Designing a nanobody against a HicB family antitoxin

The site posed a mixed chemical problem. It combined strands, whose backbone can offer hydrogen bonds, with a helical surface where aromatic side chains lay among charged ones. A binder had to cover the greasy parts without burying polar groups that had no partner. The target was a HicB family antitoxin from a type II toxin-antitoxin system of Alphaproteobacteria, and the binder was a nanobody. All structures and binding effects described here were computed, not measured.

Target sequence: MKRYRGFVPDIWWEEDDAAFHGRVSNVSDMIHFSAGSMTELQNAFEDSVDDYLEFCAEKGIEPKKPYSGRLALRLDPEVHAMADEAAKRTGRSLNQWIMDTVSEAASAENDRRRIRIRNR

Starting nanobody sequence: QVQLQESGGGLVQPGGSLRLSCAASGRTFSDYDMSWFRQAPGKEREFVAVATGDDGSTFYADSVQGRFTVSRDDAKNTVYLQMNSLKPEDTAVYYCAILPTTRYGWFAGYWGQGTQVTVSA

In silico complex, binder last:
């Protein structure tokens, strides 16, 4: 699916209700949507982002900005060297190795849940 | 402008009870779903319960079903969470949120500051 206004969708098929579900993955607020087809899911995603931003504007709430995925990182020189060598051994760039490693560690620490709040 | 303020958290022994409150200032929220989420250290924020604005239905996460009861007093612009039979795994910061829904989904974009609930012997 295409990103929209800087927001990135994360989608899955939910067997319990036979529908596509999605959430926004790069913002700290929770934005969830669902649809019966991939075409409808793209529209549902975009409409949900617009509704979120419109709600924030109407209520005078500052909407959360989507994470860009860019950050500045400072490592101890010894750690930097070890990470670079580990990346080379697996045929990955340092950036790719760090991304994979951080993603794995973050997933292991978080109890990720796909939320179904209402029977719809 | 809307402000949400949670209260009622504290330290309690396993098997104990607490009642959380969330008062919304400013506008009436009778049209919106009012929800409770919680976040334990090192975990993502998770859904706990919701009291809908349209028909007053309540829904609960499986982990709290039968132990927690959500209710709302629209005259006071307040939502409550009665927590019974508390367990150590219920230890978290509890947040209330306004949960606008659409035809396609929902979002939780306006949160209170949270209230700490700690369940330990």
């Amino acid at each position: 699916m295409k990103r929209y206004r800087g927001f990135v969708p994360d989608i899955w098929w939910e067997e319990d209700d036979a529908a596509f579900h999605g959430r926004v993955s790069n913002v700290s607020d929770m934005i969830h949507f669902s649809a019966g087809s991939m075409t409808e899911l793209q529209n549902a995603f975009e409409d949900s982002v617009d509704d979120y931003l419109e709600f924030c504007a109407e209520k005078g709430i500052e909407p959360k900005k989507p994470y860009s995925g860019r950050l500045a990182l400072r490592l101890d020189p010894e750690v930097h060297a070890m990470a670079d060598e580990a990346a080379k051994r697996t045929g990955r760039s340092l950036n790719q190795w760090i991304m994979d490693t951080v993603s794995e560690a973050a997933s292991a620490e978080n109890d990720r849940r796909r939320i179904r709040i209402r029977n719809r | 402008q809307v402000q949400l303020q949670e209260s009622g958290g504290g330290l309690v022994q396993p098997g104990g009870s607490l009642r959380l409150s969330c008062a919304a200032s400013g506008r009436t929220f009778s049209d919106y779903d009012m929800s409770w989420f919680r976040q334990a250290p090192g975990k993502e924020r998770e859904f706990v319960a919701v009291a809908t604005g349209d028909d007053g239905s309540t829904f609960y996460a499986d982990s709290v079903q039968g132990r927690f009861t959500v209710s709302r007093d629209d005259a006071k612009n307040t939502v409550y969470l009665q927590m019974n039979s508390l367990k150590p795994e219920d230890t978290a910061v509890y947040y209330c949120a306004i949960l606008p829904t659409t035809r396609y989904g929902w979002f939780a974009g306006y949160w209170g500051q949270g209230t700490q609930v700690t369940v330990s012997a």

Residues are numbered sequentially along each chain, without an antibody numbering scheme. In the starting model, the binder's third hypervariable loop, CDR3, made backbone hydrogen bonds to the target's Met30, His32 and Ser34 and reached across to the helical surface around Asp51 and Phe55. Each trial altered the reference, meaning the best design up to that point, and was compared with it.

1. In the W106H variant, the binder's predicted hold on the target was weaker. Trp106, in CDR3, had packed against the target's Met30, His32, Ile115 and Ile117 and had hydrogen-bonded to His32, including backbone to backbone. With histidine, the complex could not be modelled reliably. The smaller, more polar ring probably covered this largely nonpolar patch less well, and the change was dropped.

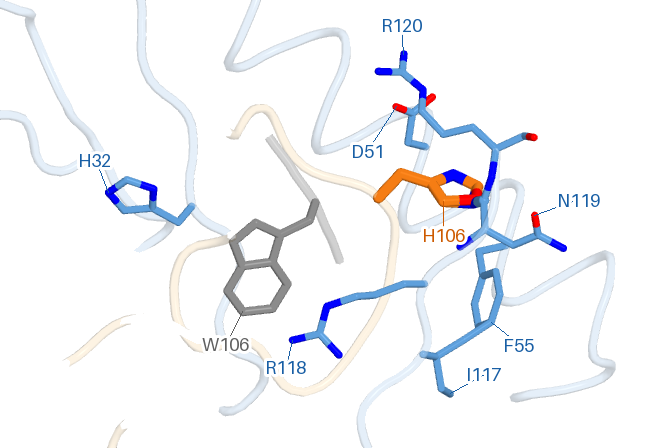
W106H is shown near target residues including His32 and Ile117, with the old side chain in gray, the new one in orange and the target's residues in blue. Throughout, dashed lines are the polar contacts of just the one model drawn; a bond that most other predictions lack is treated as absent in the text.

2. The T102G variant looked like a worse binder than the reference in the prediction. Thr102, in CDR3, had rested against the target's helical Asp51, whereas the glycine variant had no dependable placement. Glycine removes the side chain and frees the backbone, and either effect could have unsettled the loop. Threonine stayed.

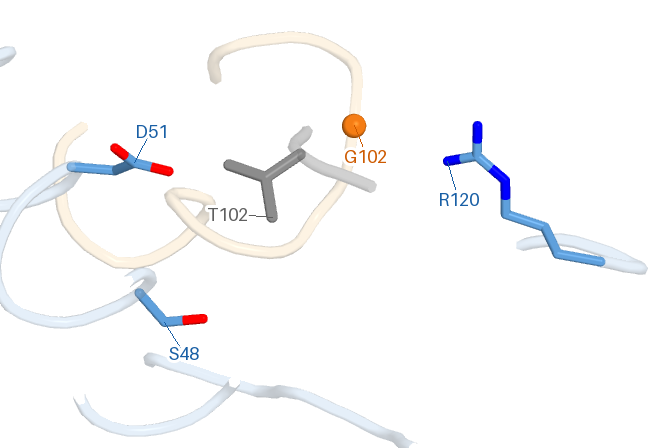
T102G is laid onto the earlier design's pose, with the target's Ser48, Asp51 and Arg120.

3. For D33S with G53W, the computed result was tighter binding. The binder's Asp33, in CDR1, had only grazed the target's Arg118, and Ser33 made no consistent contact. Neither did glycine or tryptophan at position 53 in CDR2. Elsewhere, the binder's Tyr32 gained a hydrogen bond to the target's Lys59, while its Phe59 lost its packing against Arg118. The benefit may have been indirect, and neither change could be credited alone. Both entered the reference.

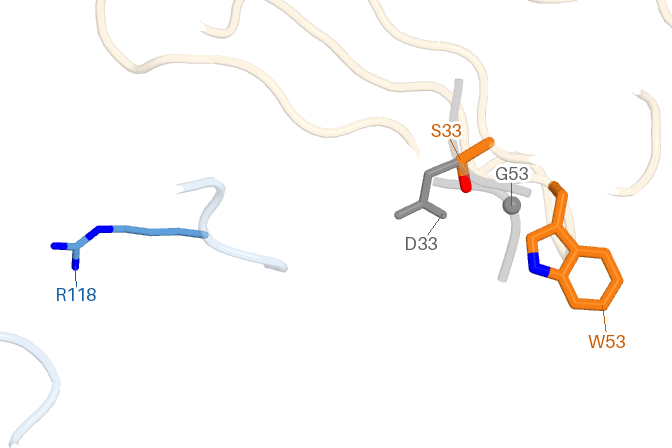
D33S and G53W are shown with the target's Arg118.

4. With L99Y, the binder's modelled hold was much weaker. Leu99, near the start of CDR3, had packed against the target's Ile117, a pairing of two aliphatic side chains. The tyrosine variant gave no trustworthy complex. A longer, rigid ring with a hydroxyl may not have fitted the space, so leucine was kept.

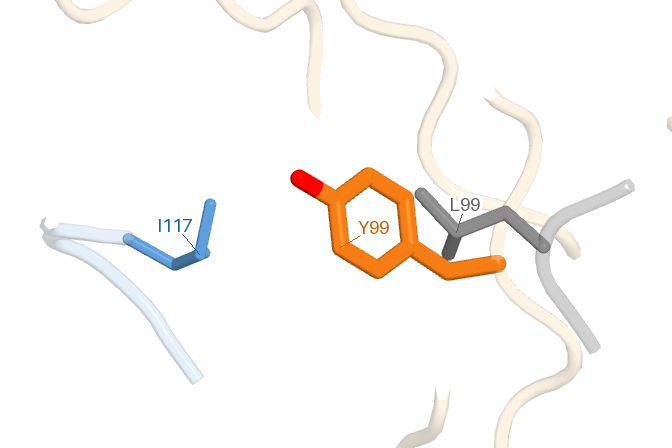
L99Y is shown with the target's Ile117.

5. The variant combining Y104Q and G109L, both in CDR3, was predicted to be neither a better nor a worse binder. Tyr104 had made a backbone hydrogen bond to the target's Ser34 and packed against Ala44 and Asp47. Glutamine kept the bond and the Ala44 contact but lost Asp47. Gly109 had merely brushed the target's Asp29, whereas leucine packed against Asp29, Tyr52 and Phe55. A gain may have offset a loss, although the changes were not tested separately. The reference stood.

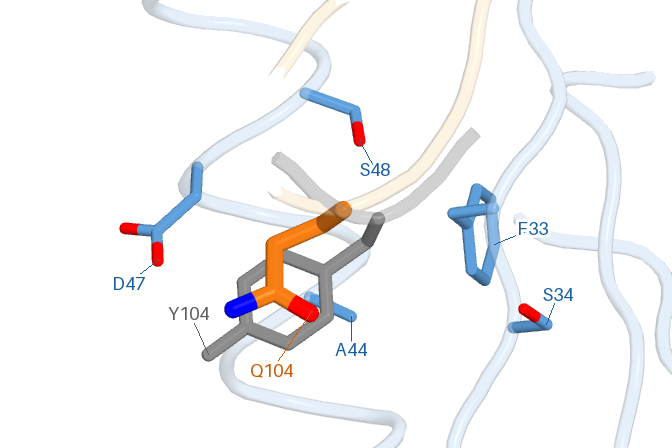
Y104Q is shown with the target's Phe33, Ser34, Ala44, Asp47 and Ser48.

6. For F59H with W106K, the calculation gave much weaker binding. In the reference, the binder's Phe59, in CDR2, lay against the target's Arg120, and Trp106 packed against His32, Ile115 and Ile117. No convincing arrangement emerged for the variant. Replacing a broad ring with a flexible, charged lysine beside two isoleucines was a plausible cause, but His59 may have contributed. Both changes were discarded.

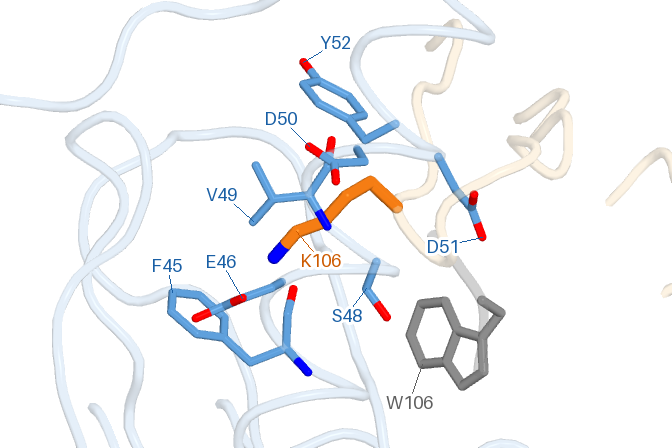
W106K is laid onto the earlier design's pose, with target residues including Ser48, Asp51 and Tyr52.

7. In the T102A variant, the expected hold on the target was weaker. Thr102 had packed against the target's Asp51, and with alanine the binder's position became uncertain. Alanine does not loosen the backbone as glycine does, so flexibility alone seemed unlikely to explain trial 2. Threonine's branched shape or its hydroxyl probably mattered, and it was retained.

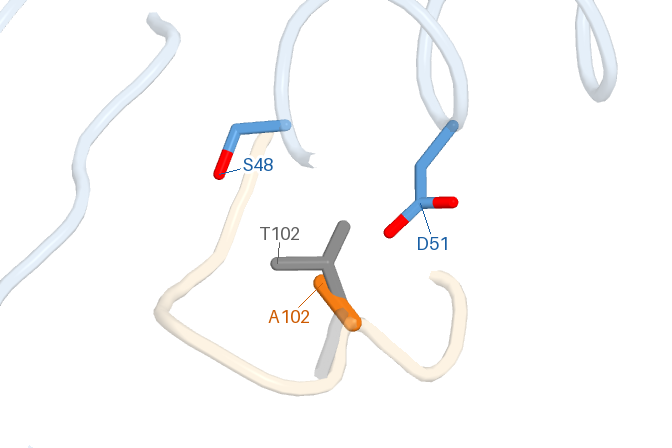
T102A is shown with the target's Ser48 and Asp51.

8. With Y104W and A108S together, the design looked like a far worse binder in the prediction. The binder's Tyr104 and Ala108, both in CDR3, had made backbone hydrogen bonds to the target's Ser34 and Met30 respectively, and Tyr104 had also covered Ala44 and Asp47. The variant could not be placed with confidence. Both new residues can in principle make the same backbone bonds, so added bulk at 104 or polarity at 108 may have disturbed the fit. Neither was kept.

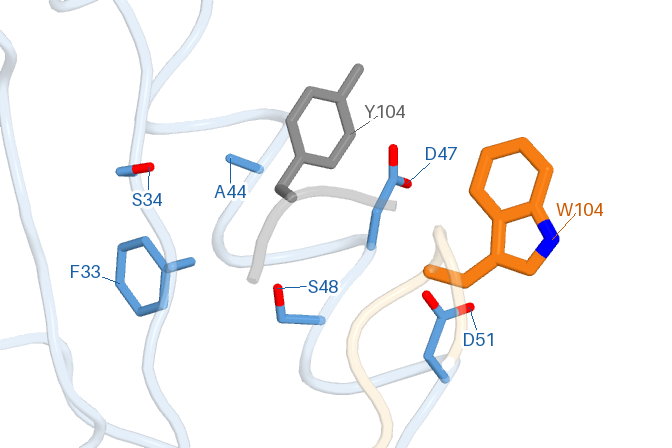
Y104W is laid onto the earlier design's pose, with target residues including Ser34, Ala44 and Asp47.

9. For T101I, binding was computed to be tighter. Thr101, in CDR3, had made no lasting contact with the target, and isoleucine only skimmed Asn119. The clearer differences lay nearby. The binder's Tyr104 gained packing against the target's Glu40, and its Phe107 against Asp51, while its Arg103 lost its packing on Asp47 and its salt bridges to Asp47 and Asp51. Isoleucine may have shifted the loop to favor aromatic packing over charge pairs, which are often worth little when exposed to water. T101I was carried forward.

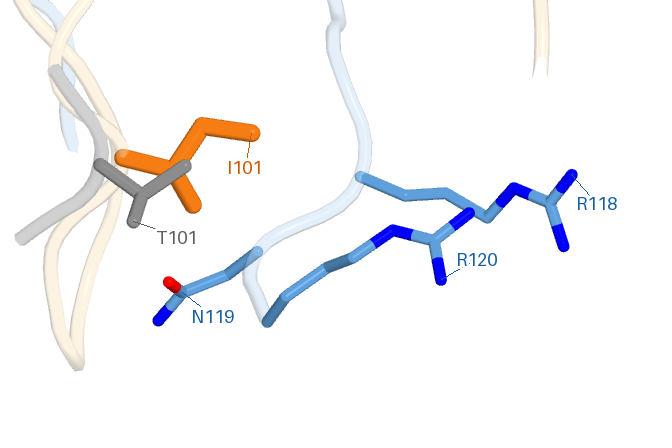
T101I is shown with the target's Arg118, Asn119 and Arg120.

10. In the variant carrying D55Y and A108G, the predicted hold was much weaker. The binder's Asp55, in CDR2, had had no regular contact with the target, while Ala108 had bonded to the backbone of the target's Met30. The new complex was too uncertain to interpret. Glycine may have loosened the backbone making that bond, though an effect of Tyr55 could not be excluded. The reference was unchanged.

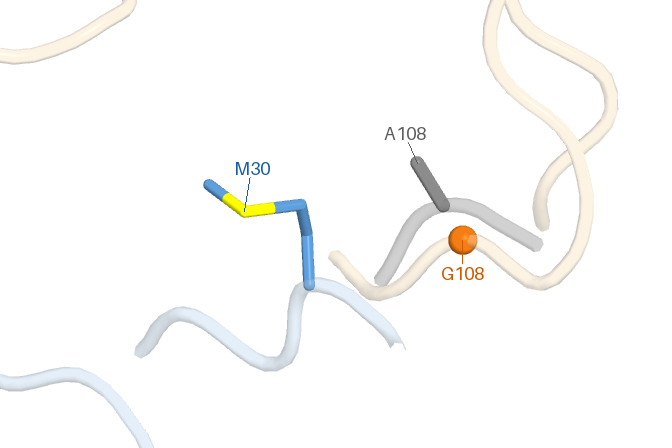
A108G is shown with the target's Met30.

11. The variant with R103P and Y104R looked, by computation, like a worse binder. At CDR3 position 103, neither arginine nor proline engaged the target steadily. Arg104 kept the backbone bond to the target's Ser34 and the packing on Ala44 and Asp47, and added a salt bridge to Asp47. However, it lost the hydrogen bond and packing that Tyr104 by then had with Glu40. The binder's Glu44 and Phe59 also lost contact with the target's Arg112 and Arg120 respectively. The salt bridge apparently did not repay these losses, or proline strained the loop. Both changes were dropped.

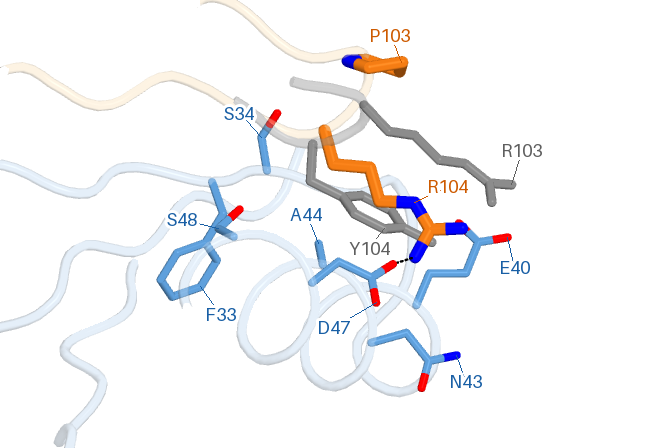
R103P and Y104R are shown with target residues including Ser34, Glu40, Ala44 and Asp47.

12. For W106L, the prediction was much weaker binding. Trp106 had spanned the target's Met30, His32, Ile115 and Ile117 while bonding to the His32 backbone, and the leucine variant yielded no reliable model. Since leucine is nonpolar, greasiness alone appeared insufficient. Together with the histidine and lysine trials, this suggested a need for tryptophan's large, flat ring, which stayed.

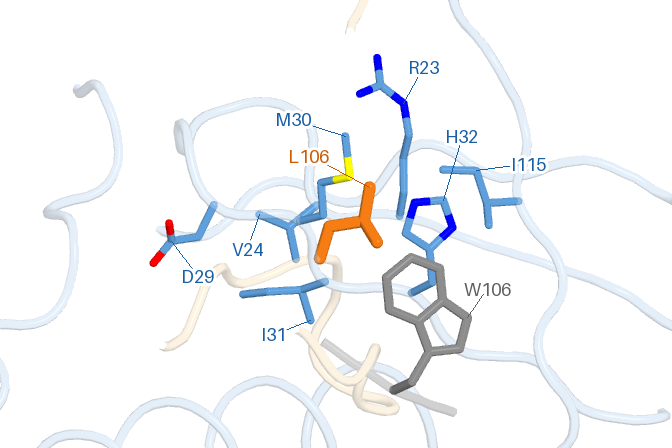
W106L is laid onto the earlier design's pose, with target residues including Met30, His32 and Ile115.

13. With P100F and Y110M, the binder's modelled hold was stronger. Both positions lay in CDR3 and kept their partners: Phe100 packed against the target's Phe55 as proline had, and Met110 against Ile61 as tyrosine had. The binder's framework residue Glu44 gained a salt bridge to the target's Arg23. An aromatic ring may have suited Phe55 better, and a pliable nonpolar chain may have suited Ile61, but their contributions could not be separated. Both joined the reference.

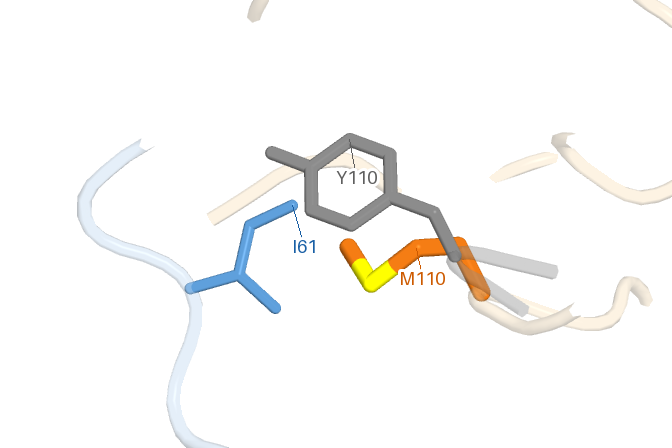
Y110M is shown with the target's Ile61.

14. The A108Y variant was predicted to be a far worse binder than the reference. Tyrosine preserved alanine's backbone bond to the target's Met30 and added packing against that residue. However, the binder's Trp106 lost its own contact with Met30, and the salt bridge from its Glu44 to the target's Arg23 disappeared. The ring seemed to win its contact by crowding the existing interface, so alanine remained.

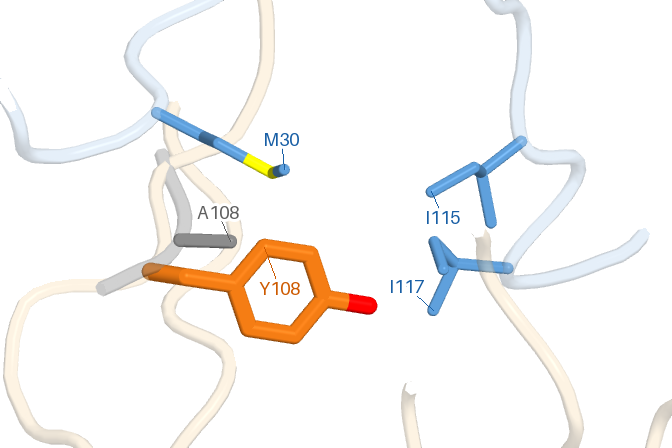
A108Y is shown with the target's Met30, Ile115 and Ile117.

15. For T102I with Y104V, the computed binding was weaker. Ile102 kept threonine's contact with the target's Asp51 and added Ser48. Val104 kept the backbone bond to Ser34 and the packing on Ala44, but no longer reached Glu40 or Asp47. Valine's short reach could explain the result, as could the loss of threonine's hydroxyl beside an acidic residue. Neither change was adopted.

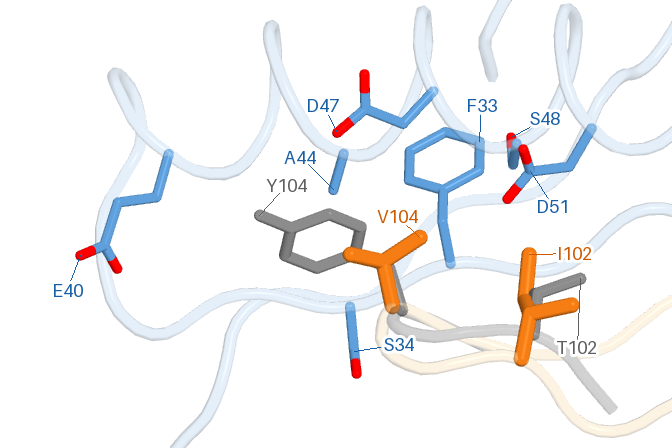
T102I and Y104V are shown with target residues including Glu40, Ala44, Asp47, Ser48 and Asp51.

16. In the variant with Y104E and A108P, the binder's expected hold was much weaker. Tyr104 had bonded to the target's Ser34 and Glu40 and packed along Glu40, Ala44 and Asp47, while Ala108 had bonded to Met30. No credible complex was obtained. Glutamate would have brought negative charge near acidic residues, and proline restricts the backbone and lacks an amide hydrogen to donate. Either could have been responsible, and both were discarded.

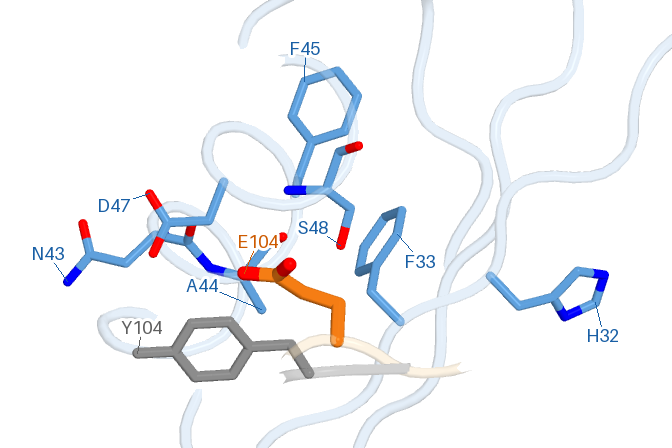
Y104E is laid onto the earlier design's pose, with target residues including Ala44, Asp47 and Ser48.

The best design overall came from trial 13 and carried D33S, G53W, P100F, T101I and Y110M. It was predicted to bind far better than the starting nanobody, although confidence in its modelled interface was only moderate.

Final nanobody sequence: QVQLQESGGGLVQPGGSLRLSCAASGRTFSDYSMSWFRQAPGKEREFVAVATWDDGSTFYADSVQGRFTVSRDDAKNTVYLQMNSLKPEDTAVYYCAILFITRYGWFAGMWGQGTQVTVSA

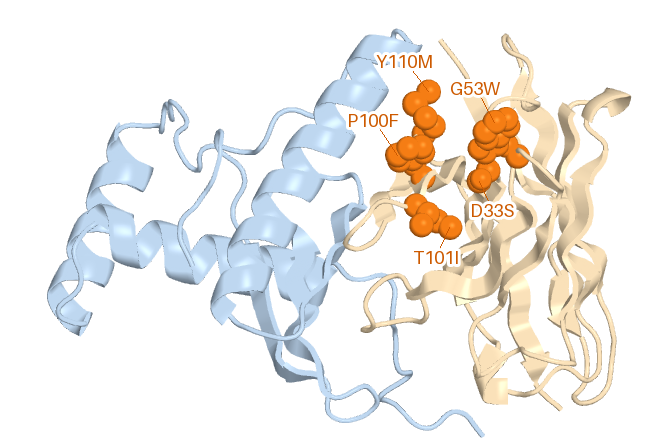
The whole final complex is shown with the target in pale blue, the binder in pale orange and the side chains that differ from the start as orange spheres.

For this target, the predictions favored a CDR3 whose backbone paired with the target's Ser34, His32 and Met30 through binder positions 104, 106 and 108. They favored tryptophan at 106, over Met30 and His32, and the small alanine at 108, although only tyrosine was tried there on its own. Tyrosine at 104 offered both reach along the helix and a hydrogen bond to Glu40, though glutamine was tolerated alongside Leu109. Threonine was preferred at 102, beside Asp51, and leucine over tyrosine at 99.

Hydrophobic packing supplied much of the remaining modelled interface. The binder's Phe107 lay against the target's Ile31, Tyr52 and Phe55, its Phe100 and Tyr32 against Phe55, and its Met110 against Ile61. Its framework residues Phe37, Arg45 and Trp111 gathered around the target's Met30, and its Glu44 paired with Arg23. Isoleucine was favored at 101, as was the pair Ser33 and Trp53, despite little direct contact.

The predictions argued against shrinking Trp106 or Thr102 and against adding bulk at 99 or 108. Variants with a charge at 104, or with serine, glycine or proline at 108, also fared poorly, though each carried a second change. An added contact or salt bridge was not in itself a sign of better predicted binding when the packing around it was lost.